User: How does this nanobody sit on its target, a NifU C-terminal domain-containing protein from Candidatus Azambacteria?

Starting design: QVQLQESGGGLVQPGGSLRLSCAASGTEGLSYVLGWYRQAPGKERELVASINDDNRATYAESVEGRFTISRDNVKNTLYLQMNSLKPEDTAMYYCRDFLKDSWGQGTQVTVSS

Target: MTKDSKAKIRKVLNAIRPALALHAGDVELVDFEKKSGVVTLRLKGGCMACPFSPMTGKEIEKILKREAAEVKKVKIIN

Predicted starting complex, target first:
Amino acid sequence: MTKDSKAKIRKVLNAIRPALALHAGDVELVDFEKKSGVVTLRLKGGCMACPFSPMTGKEIEKILKREAAEVKKVKIIN
Amino acid sequence: QVQLQESGGGLVQPGGSLRLSCAASGTEGLSYVLGWYRQAPGKERELVASINDDNRATYAESVEGRFTISRDNVKNTLYLQMNSLKPEDTAMYYCRDFLKDSWGQGTQVTVSS
């Protein structure tokens, strides 16, 4: 089911949290739809969307796709 | 599967500069997110800079404007350019590969007047 996929996604998110925290940022896994491969994340705090953040939504999507093959797209919500 | 080795530390006067290097060895290169940490005597280890594979960097407020992190993906090397050094920058500096959860052995930076 989706349990193993969510665990892989959470492992990647946990590994990048220290970089997000430099500007009081964080990330939460909201949902993963296995059929479509869509991951929904909530970005919190800091400069998550600013041009100097190393962990923009696109960067997180790139990492997740490489580490979890089931991931096809990442959506960011607030 | 990755071994990290820091170099470039040393003794420098306030206002001086040092460039730290972190070389990765093994068959896998540096991963997507890398960082430099430091630990001063009696303090907790803190992240001072991070960089992704698109060369976007983020810095702790205490070093912003003075330190520059960079990476060379061809040489599999992470760098930290430290300018305008202050005594409070004295610490053991470590590089880290966040996704592989790998650390180097550290290199000492001492800023003393």
């Amino acid at each position: 089911m989706t349990k193993d996929s969510k665990a892989k996604i959470r492992k990647v998110l946990n590994a990048i949290r220290p970089a997000l925290a430099l500007h009081a940022g964080d990330v939460e896994l909201v949902d993963f739809e296995k059929k479509s491969g869509v991951v929904t994340l909530r970005l919190k705090g800091g400069c998550m969307a600013c041009p100097f953040s190393p962990m923009t939504g696109k960067e997180i999507e790139k990492i997740l796709k490489r580490e979890a093959a089931e991931v096809k797209k990442v959506k960011i919500i607030n | 599967q990755v071994q990290l080795q820091e170099s470039g530390g040393g003794l420098v006067q306030p206002g001086g500069s040092l460039r730290l290097s972190c070389a990765a060895s093994g068959t896998e290169g540096l991963s997507y997110v890398l960082g430099w940490y430091r630990q001063a005597p009696g303090k907790e280890r803190e992240l001072v800079a991070s960089i992704n594979d698109d060369n976007r960097a983020t810095y702790a407020e205490s070093v912003e404007g003075r330190f520059t992190i960079s990476r060379d993906n061809v040489k599999n090397t992470l760098y930290l350019q430290m300018n305008s050094l202050k005594p409070e920058d004295t610490a053991m500096y470590y590089c880290r590969d966040f996704l592989k959860d790998s650390w180097g052995q550290g290199t000492q930076v001492t800023v003393s007047s």

Expert: It lies across a mostly helical surface. CDR3 and framework Leu47 cover a nonpolar stretch from target Val12 to Leu22. CDR1 rests on target Ile63 and Arg66, while CDR2 reaches the target's Pro54 loop and charged Glu59, Lys62 and Arg66. All structures and changes in binding here are predicted, not measured. Numbering is sequential along each chain.

User: What does D54S/F98Q do?

Expert: Binder Asp54 pairs with target Lys62 but lies near the like-charged Glu59, and binder Phe98 rests on target Ala15 and Pro18. By the model, this candidate is far more likely to bind and becomes the baseline for further substitutions. Ser54 only grazes Lys62, while Gln98 hydrogen-bonds to Ala15's backbone. Relieved repulsion, the new bond or both may be responsible.

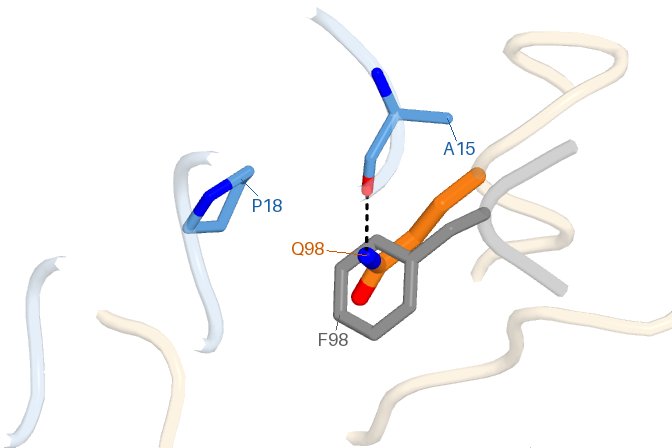
F98Q beside target Ala15 and Pro18, with the old side chain gray, the new one orange and target residues blue. Dashes in these pictures mark polar contacts in a single prediction; a bond that most other predictions lack is treated as absent in the text.

User: And N52T/R56V?

Expert: In CDR2, Asn52 hydrogen-bonds to target Glu59 and the Pro54 backbone, and Arg56 forms a salt bridge with Glu59. Predicted binding becomes more likely, so both substitutions stay. Thr52 keeps a Glu59 bond and nestles against target Met55 and Ile63, while Val56 meets Pro54 and Glu59. Nonpolar packing may outweigh the lost polar links.

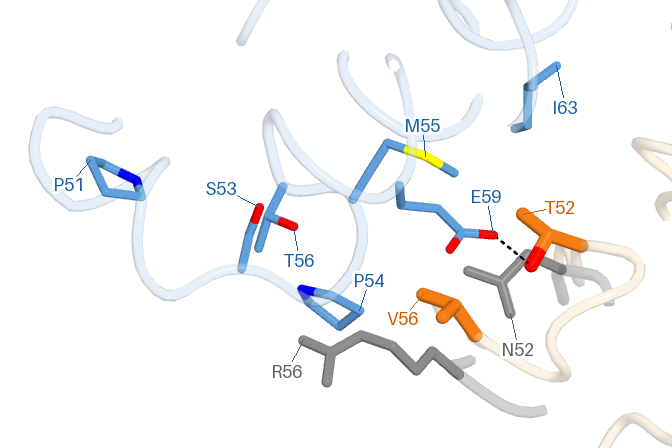
N52T/R56V with target Pro54, Met55, Glu59 and Ile63.

User: What about D53N/T58N/Y59W?

Expert: Binder Asp53 pairs with target Arg66, Thr58 touches target Ala19 and Leu22, and Tyr59 skims target Leu22 and His23. The model finds this candidate less likely to bind, and the baseline stands. Asn53 has no stable partner, Asn58 trades Leu22 for a His23 hydrogen bond, and Trp59 hardly engages. The lost salt bridge or reduced packing could be the cost.

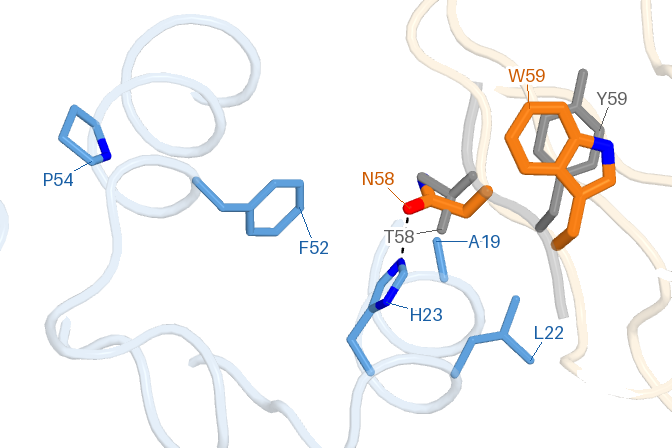
T58N/Y59W near target Ala19, Leu22 and His23.

User: How does Y32V/V56G fare?

Expert: CDR1's Tyr32 leans on target Arg66, and binder Val56 on target Pro54 and Glu59. Binding is about as likely as before, by the model, so neither is adopted. Gly56 loses its contacts, while binder Val32 and Leu99 reach target Glu67, perhaps compensating.

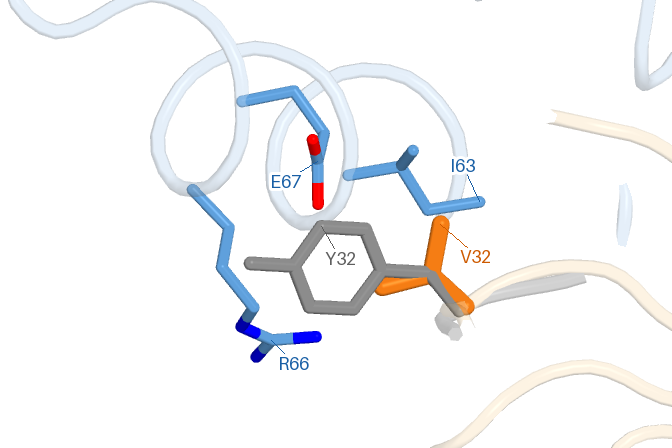
Y32V with target Ile63, Arg66 and Glu67.

User: What happens with Y32G/T52G?

Expert: Binder Tyr32 touches target Arg66, and Thr52 sits among target Met55, Glu59 and Ile63. The modelled chance of binding holds roughly level, as does the baseline. Both glycines make scant contact, but the binder backbone at 53 and 54 now hydrogen-bonds to Glu59. A rearranged loop may offset the missing side chains.

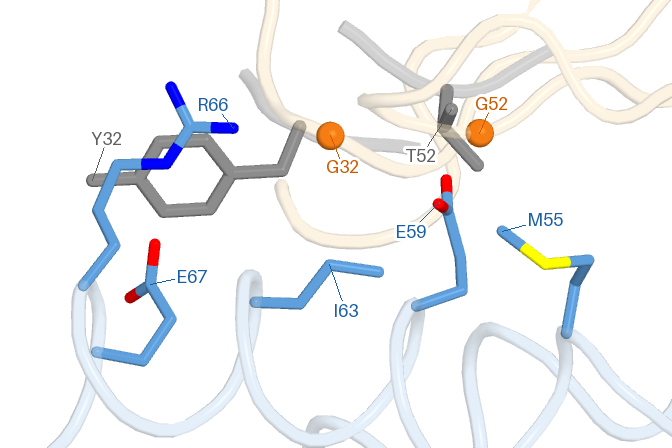
Y32G/T52G with target Met55, Glu59, Ile63 and Arg66.

User: And S54K/Y59D?

Expert: In this baseline, binder Ser54 hydrogen-bonds to target Glu59, and Tyr59 brushes target Leu22 and His23. The candidate is predicted less likely to bind and is dropped. Lys54 lies against Glu59 without a salt bridge, Asp59 stays peripheral, and binder Thr52 loses its hold on Glu59. Those lost hydrogen bonds may matter more than bringing opposite charges together.

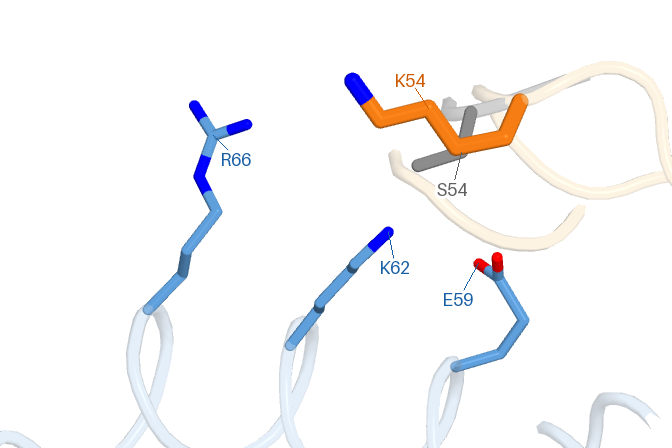
S54K near target Glu59, Lys62 and Arg66.

User: What comes of Y32S/T58L/L99I?

Expert: Binder Tyr32 meets target Arg66, Thr58 meets target Ala19 and Leu22, and CDR3's Leu99 meets target Lys11, Val12 and Ala15. The model makes this candidate more likely to bind, and it becomes the baseline. Ser32 touches target Ile63 and hydrogen-bonds to target Glu67 through both backbone and side chain. Leu58 covers target Ala19, Pro54 and Met55, and Ile99 touches Ala15 and Glu67. The paired bonds and nonpolar cover are plausible contributors, though neither is isolated.

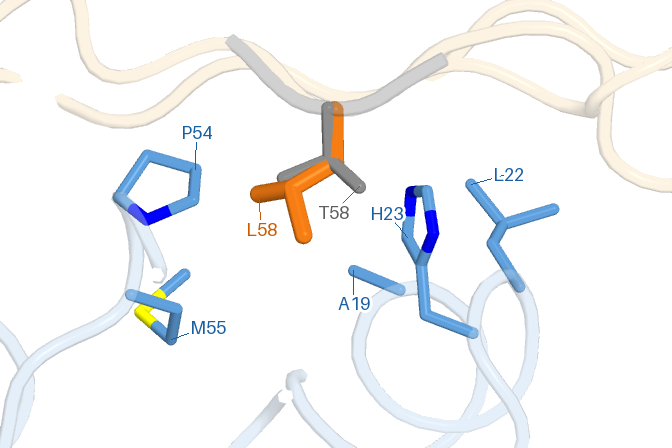
T58L among target Ala19, Leu22, Pro54 and Met55.

User: How about S32Q/A57Y?

Expert: Binder Ser32 holds target Glu67, while CDR2's Ala57 grazes target Pro54. Binding is less likely in the prediction, so the baseline stays. Gln32 bonds to Glu67 and the target's Ile63 backbone, but its own backbone bond is gone, and Tyr57 adds little. A longer side chain may hold CDR1 away.

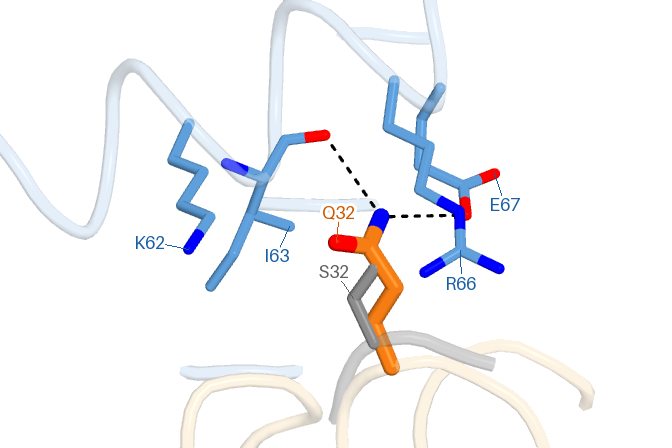
S32Q with target Ile63, Arg66 and Glu67.

User: And S32H/V33I?

Expert: Both CDR1 residues touch target Ile63, with Ser32 also bonded to target Glu67. This pair is far less likely to bind, by the model, and is discarded. His32 keeps a Glu67 bond without the backbone link, and Ile33 shifts to target Ala15 and Ile16. Both leave Ile63, as does binder Thr52, suggesting that added bulk unseats the loops.

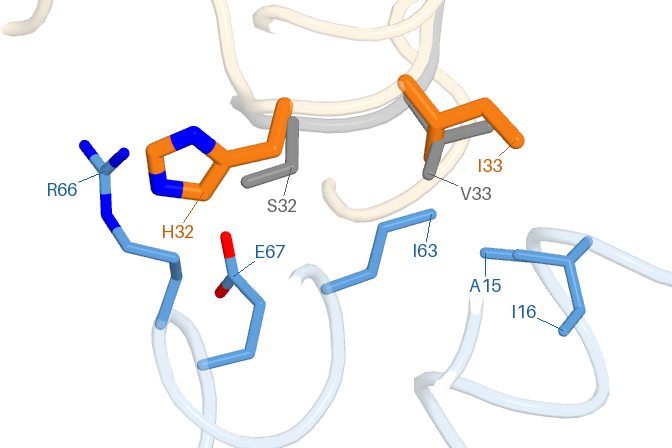
S32H/V33I with target Ala15, Ile16, Ile63 and Glu67.

User: What does S50F/D53S/Y59H do?

Expert: In CDR2, Ser50 skims target Ala19, Asp53 pairs with target Arg66, and Tyr59 brushes target Leu22 and His23. The predicted likelihood of binding is much the same, and nothing carries forward. Phe50 reaches target Ile16, Ala19 and Met55, Ser53 hydrogen-bonds to Arg66, and His59 remains marginal. Extra packing may balance the lost salt bridge.

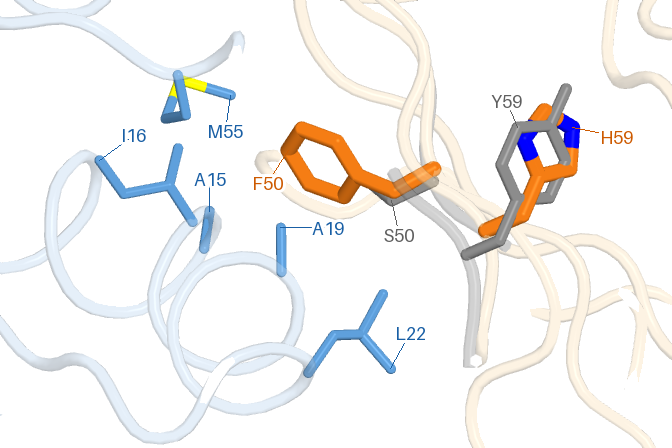
S50F/Y59H near target Ile16, Ala19, Leu22 and Met55.

User: What about S32V/V33Q/Y59F?

Expert: Binder Ser32 bonds to target Glu67, Val33 rests on target Ile63, and Tyr59 skirts target Leu22 and His23. Modelled binding becomes far less likely, leaving the baseline in place. Val32 loses the Glu67 bonds and Gln33 moves to target Ile16, although Phe59's backbone bonds to His23. The CDR1 losses seem the likelier cause.

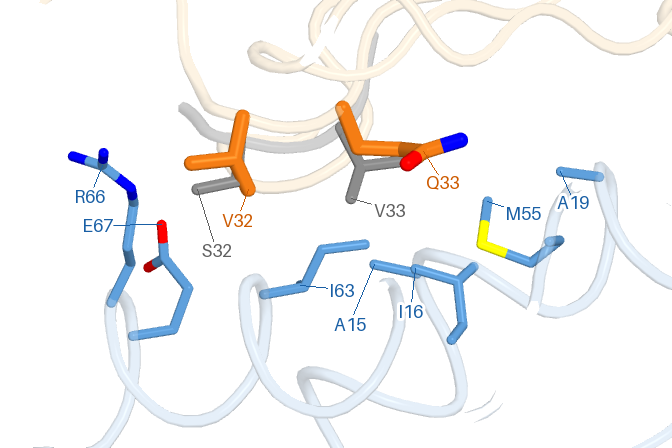
S32V/V33Q with target Ile16, Ile63, Arg66 and Glu67.

User: And S32I/S50R?

Expert: Binder Ser32 engages target Ile63 and Glu67, while Ser50 just reaches target Ala19. The model rates this candidate far less likely to bind, so it is set aside. No reliable pose emerges, leaving the cause uncertain. Isoleucine lacks serine's hydroxyl, and arginine may fit poorly against a nonpolar patch.

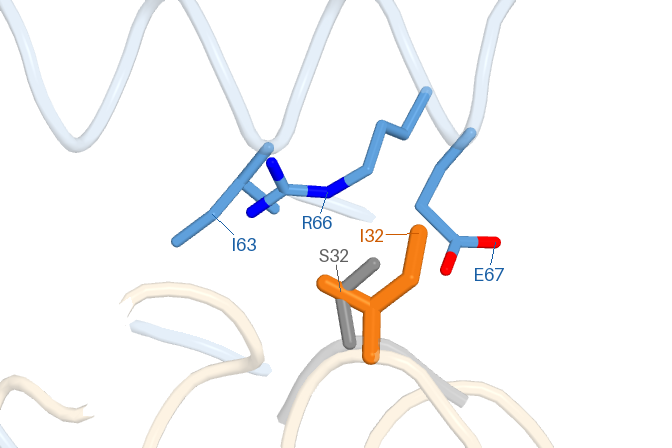
S32I, laid onto the baseline's pose, beside target Ile63, Arg66 and Glu67.

User: How does S31T/Y59F fare?

Expert: CDR1's Ser31 lightly touches target Glu67, as binder Tyr59 does target Leu22 and His23. It is about equally likely to bind, by the model, and the baseline is retained. Both replacements remain on the fringe, which probably explains the tolerance.

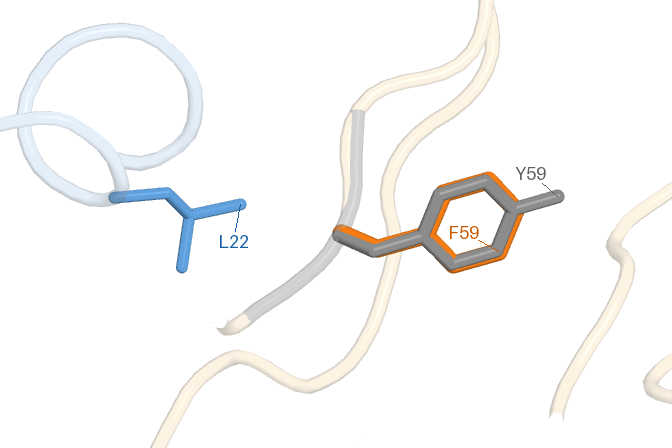
Y59F beside target Leu22.

User: What happens with S32W/V56M?

Expert: Binder Ser32 bonds to target Glu67, and Val56 contacts target Pro54 and Glu59. Binding is computed to be far less likely, and neither substitution is kept. Trp32 spreads over target Ile63, Arg66 and Glu67 without hydrogen bonds, while Met56 loses Pro54. Broad contact may be a poor exchange for serine's close fit.

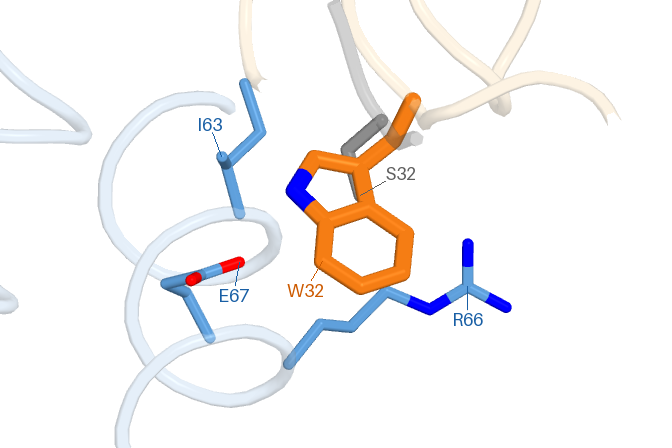
S32W with target Ile63, Arg66 and Glu67.

User: And D53R/Y59H?

Expert: Binder Asp53 forms a salt bridge with target Arg66, and Tyr59 grazes target Leu22 and His23. By the model, this candidate is more likely to bind, making it the baseline. Arg53 lies against Arg66 despite their like charges, and His59's backbone bonds to His23. Binder Thr52 regains target Met55, and Ser54 bonds to target Glu59. These gains may contribute, but the contacts do not explain why the charge reversal is tolerated.

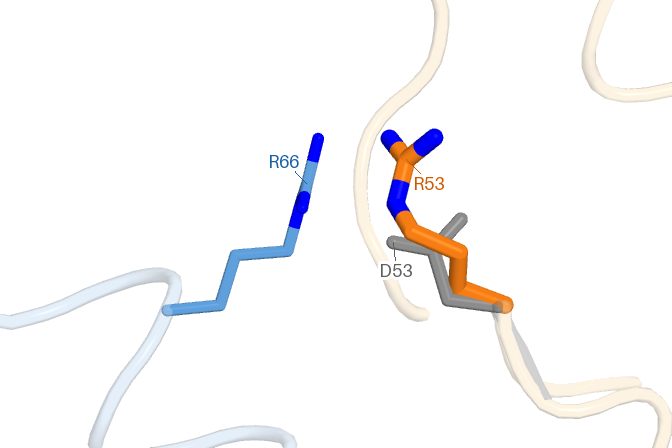
D53R beside target Arg66.

User: What about S32K/L58P/I99Y?

Expert: Binder Ser32 holds target Glu67, Leu58 covers target Pro54 and Met55, and Ile99 touches target Ala15 and Glu67. The prediction makes binding far less likely, so the baseline remains. Lys32 forms a Glu67 salt bridge, Pro58 keeps the loop contacts, and Tyr99 lies along target Lys11, Val12 and Ala15. Hydrogen bonds from binder positions 32, 54 and 59 disappear, which may outweigh the new charge pair.

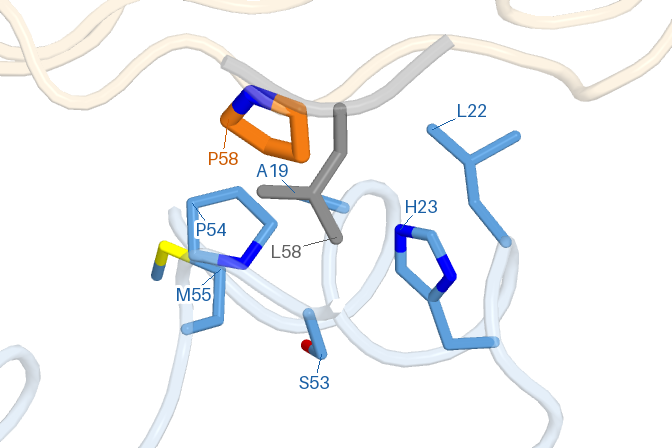
L58P near target Ala19, Pro54 and Met55.

User: And V56G/L58A/Q98L?

Expert: Binder Val56 and Leu58 together cover target Pro54, Met55 and Glu59, while Gln98 bonds to target Ala15's backbone. This candidate is less likely to bind in the model and is not adopted. Gly56 scarcely makes contact, Ala58 keeps only Pro54, and Leu98 touches target Ala15 and Pro18 without the bond. Thinner packing and lost hydrogen bonding could both matter.

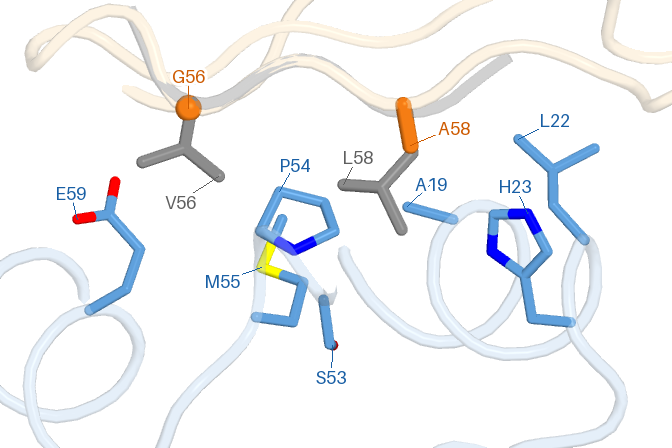
V56G/L58A with target Pro54, Met55 and Glu59.

User: Which design is best overall, and what does this target want?

Expert: The best carries Y32S/N52T/D53R/D54S/R56V/T58L/Y59H/F98Q/L99I and is far more likely to bind than the start, by the model, with a confidently predicted interface.

Final design: QVQLQESGGGLVQPGGSLRLSCAASGTEGLSSVLGWYRQAPGKERELVASITRSNVALHAESVEGRFTISRDNVKNTLYLQMNSLKPEDTAMYYCRDQIKDSWGQGTQVTVSS

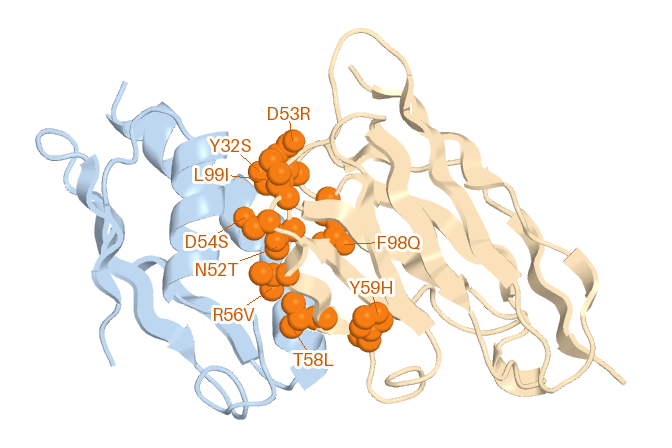
The final complex, with the target pale blue, the binder pale orange and side chains that differ from the start as orange spheres.

The predictions favor a small hydrogen-bonding serine at binder position 32 against target Glu67, with Val33 beside it on target Ile63. In CDR2, they favor compact hydroxyl side chains at 52 and 54 for target Glu59, and aliphatic ones at 56 and 58 over the target's Pro54 loop. Binder Gln98 supplies a hydrogen bond to target Ala15's backbone, while binder Leu47 and Ile99 provide nonpolar cover along that helix. Binder positions 31, 53 and 59 appear more permissive.

The predictions argue against replacing Ser32 with anything larger, and more tentatively against an acid at binder position 54 or trimming 56 and 58 together. Because the substitutions come in groups, these preferences are inferences, but close packing and hydrogen bonds track predicted binding better than charge pairing does.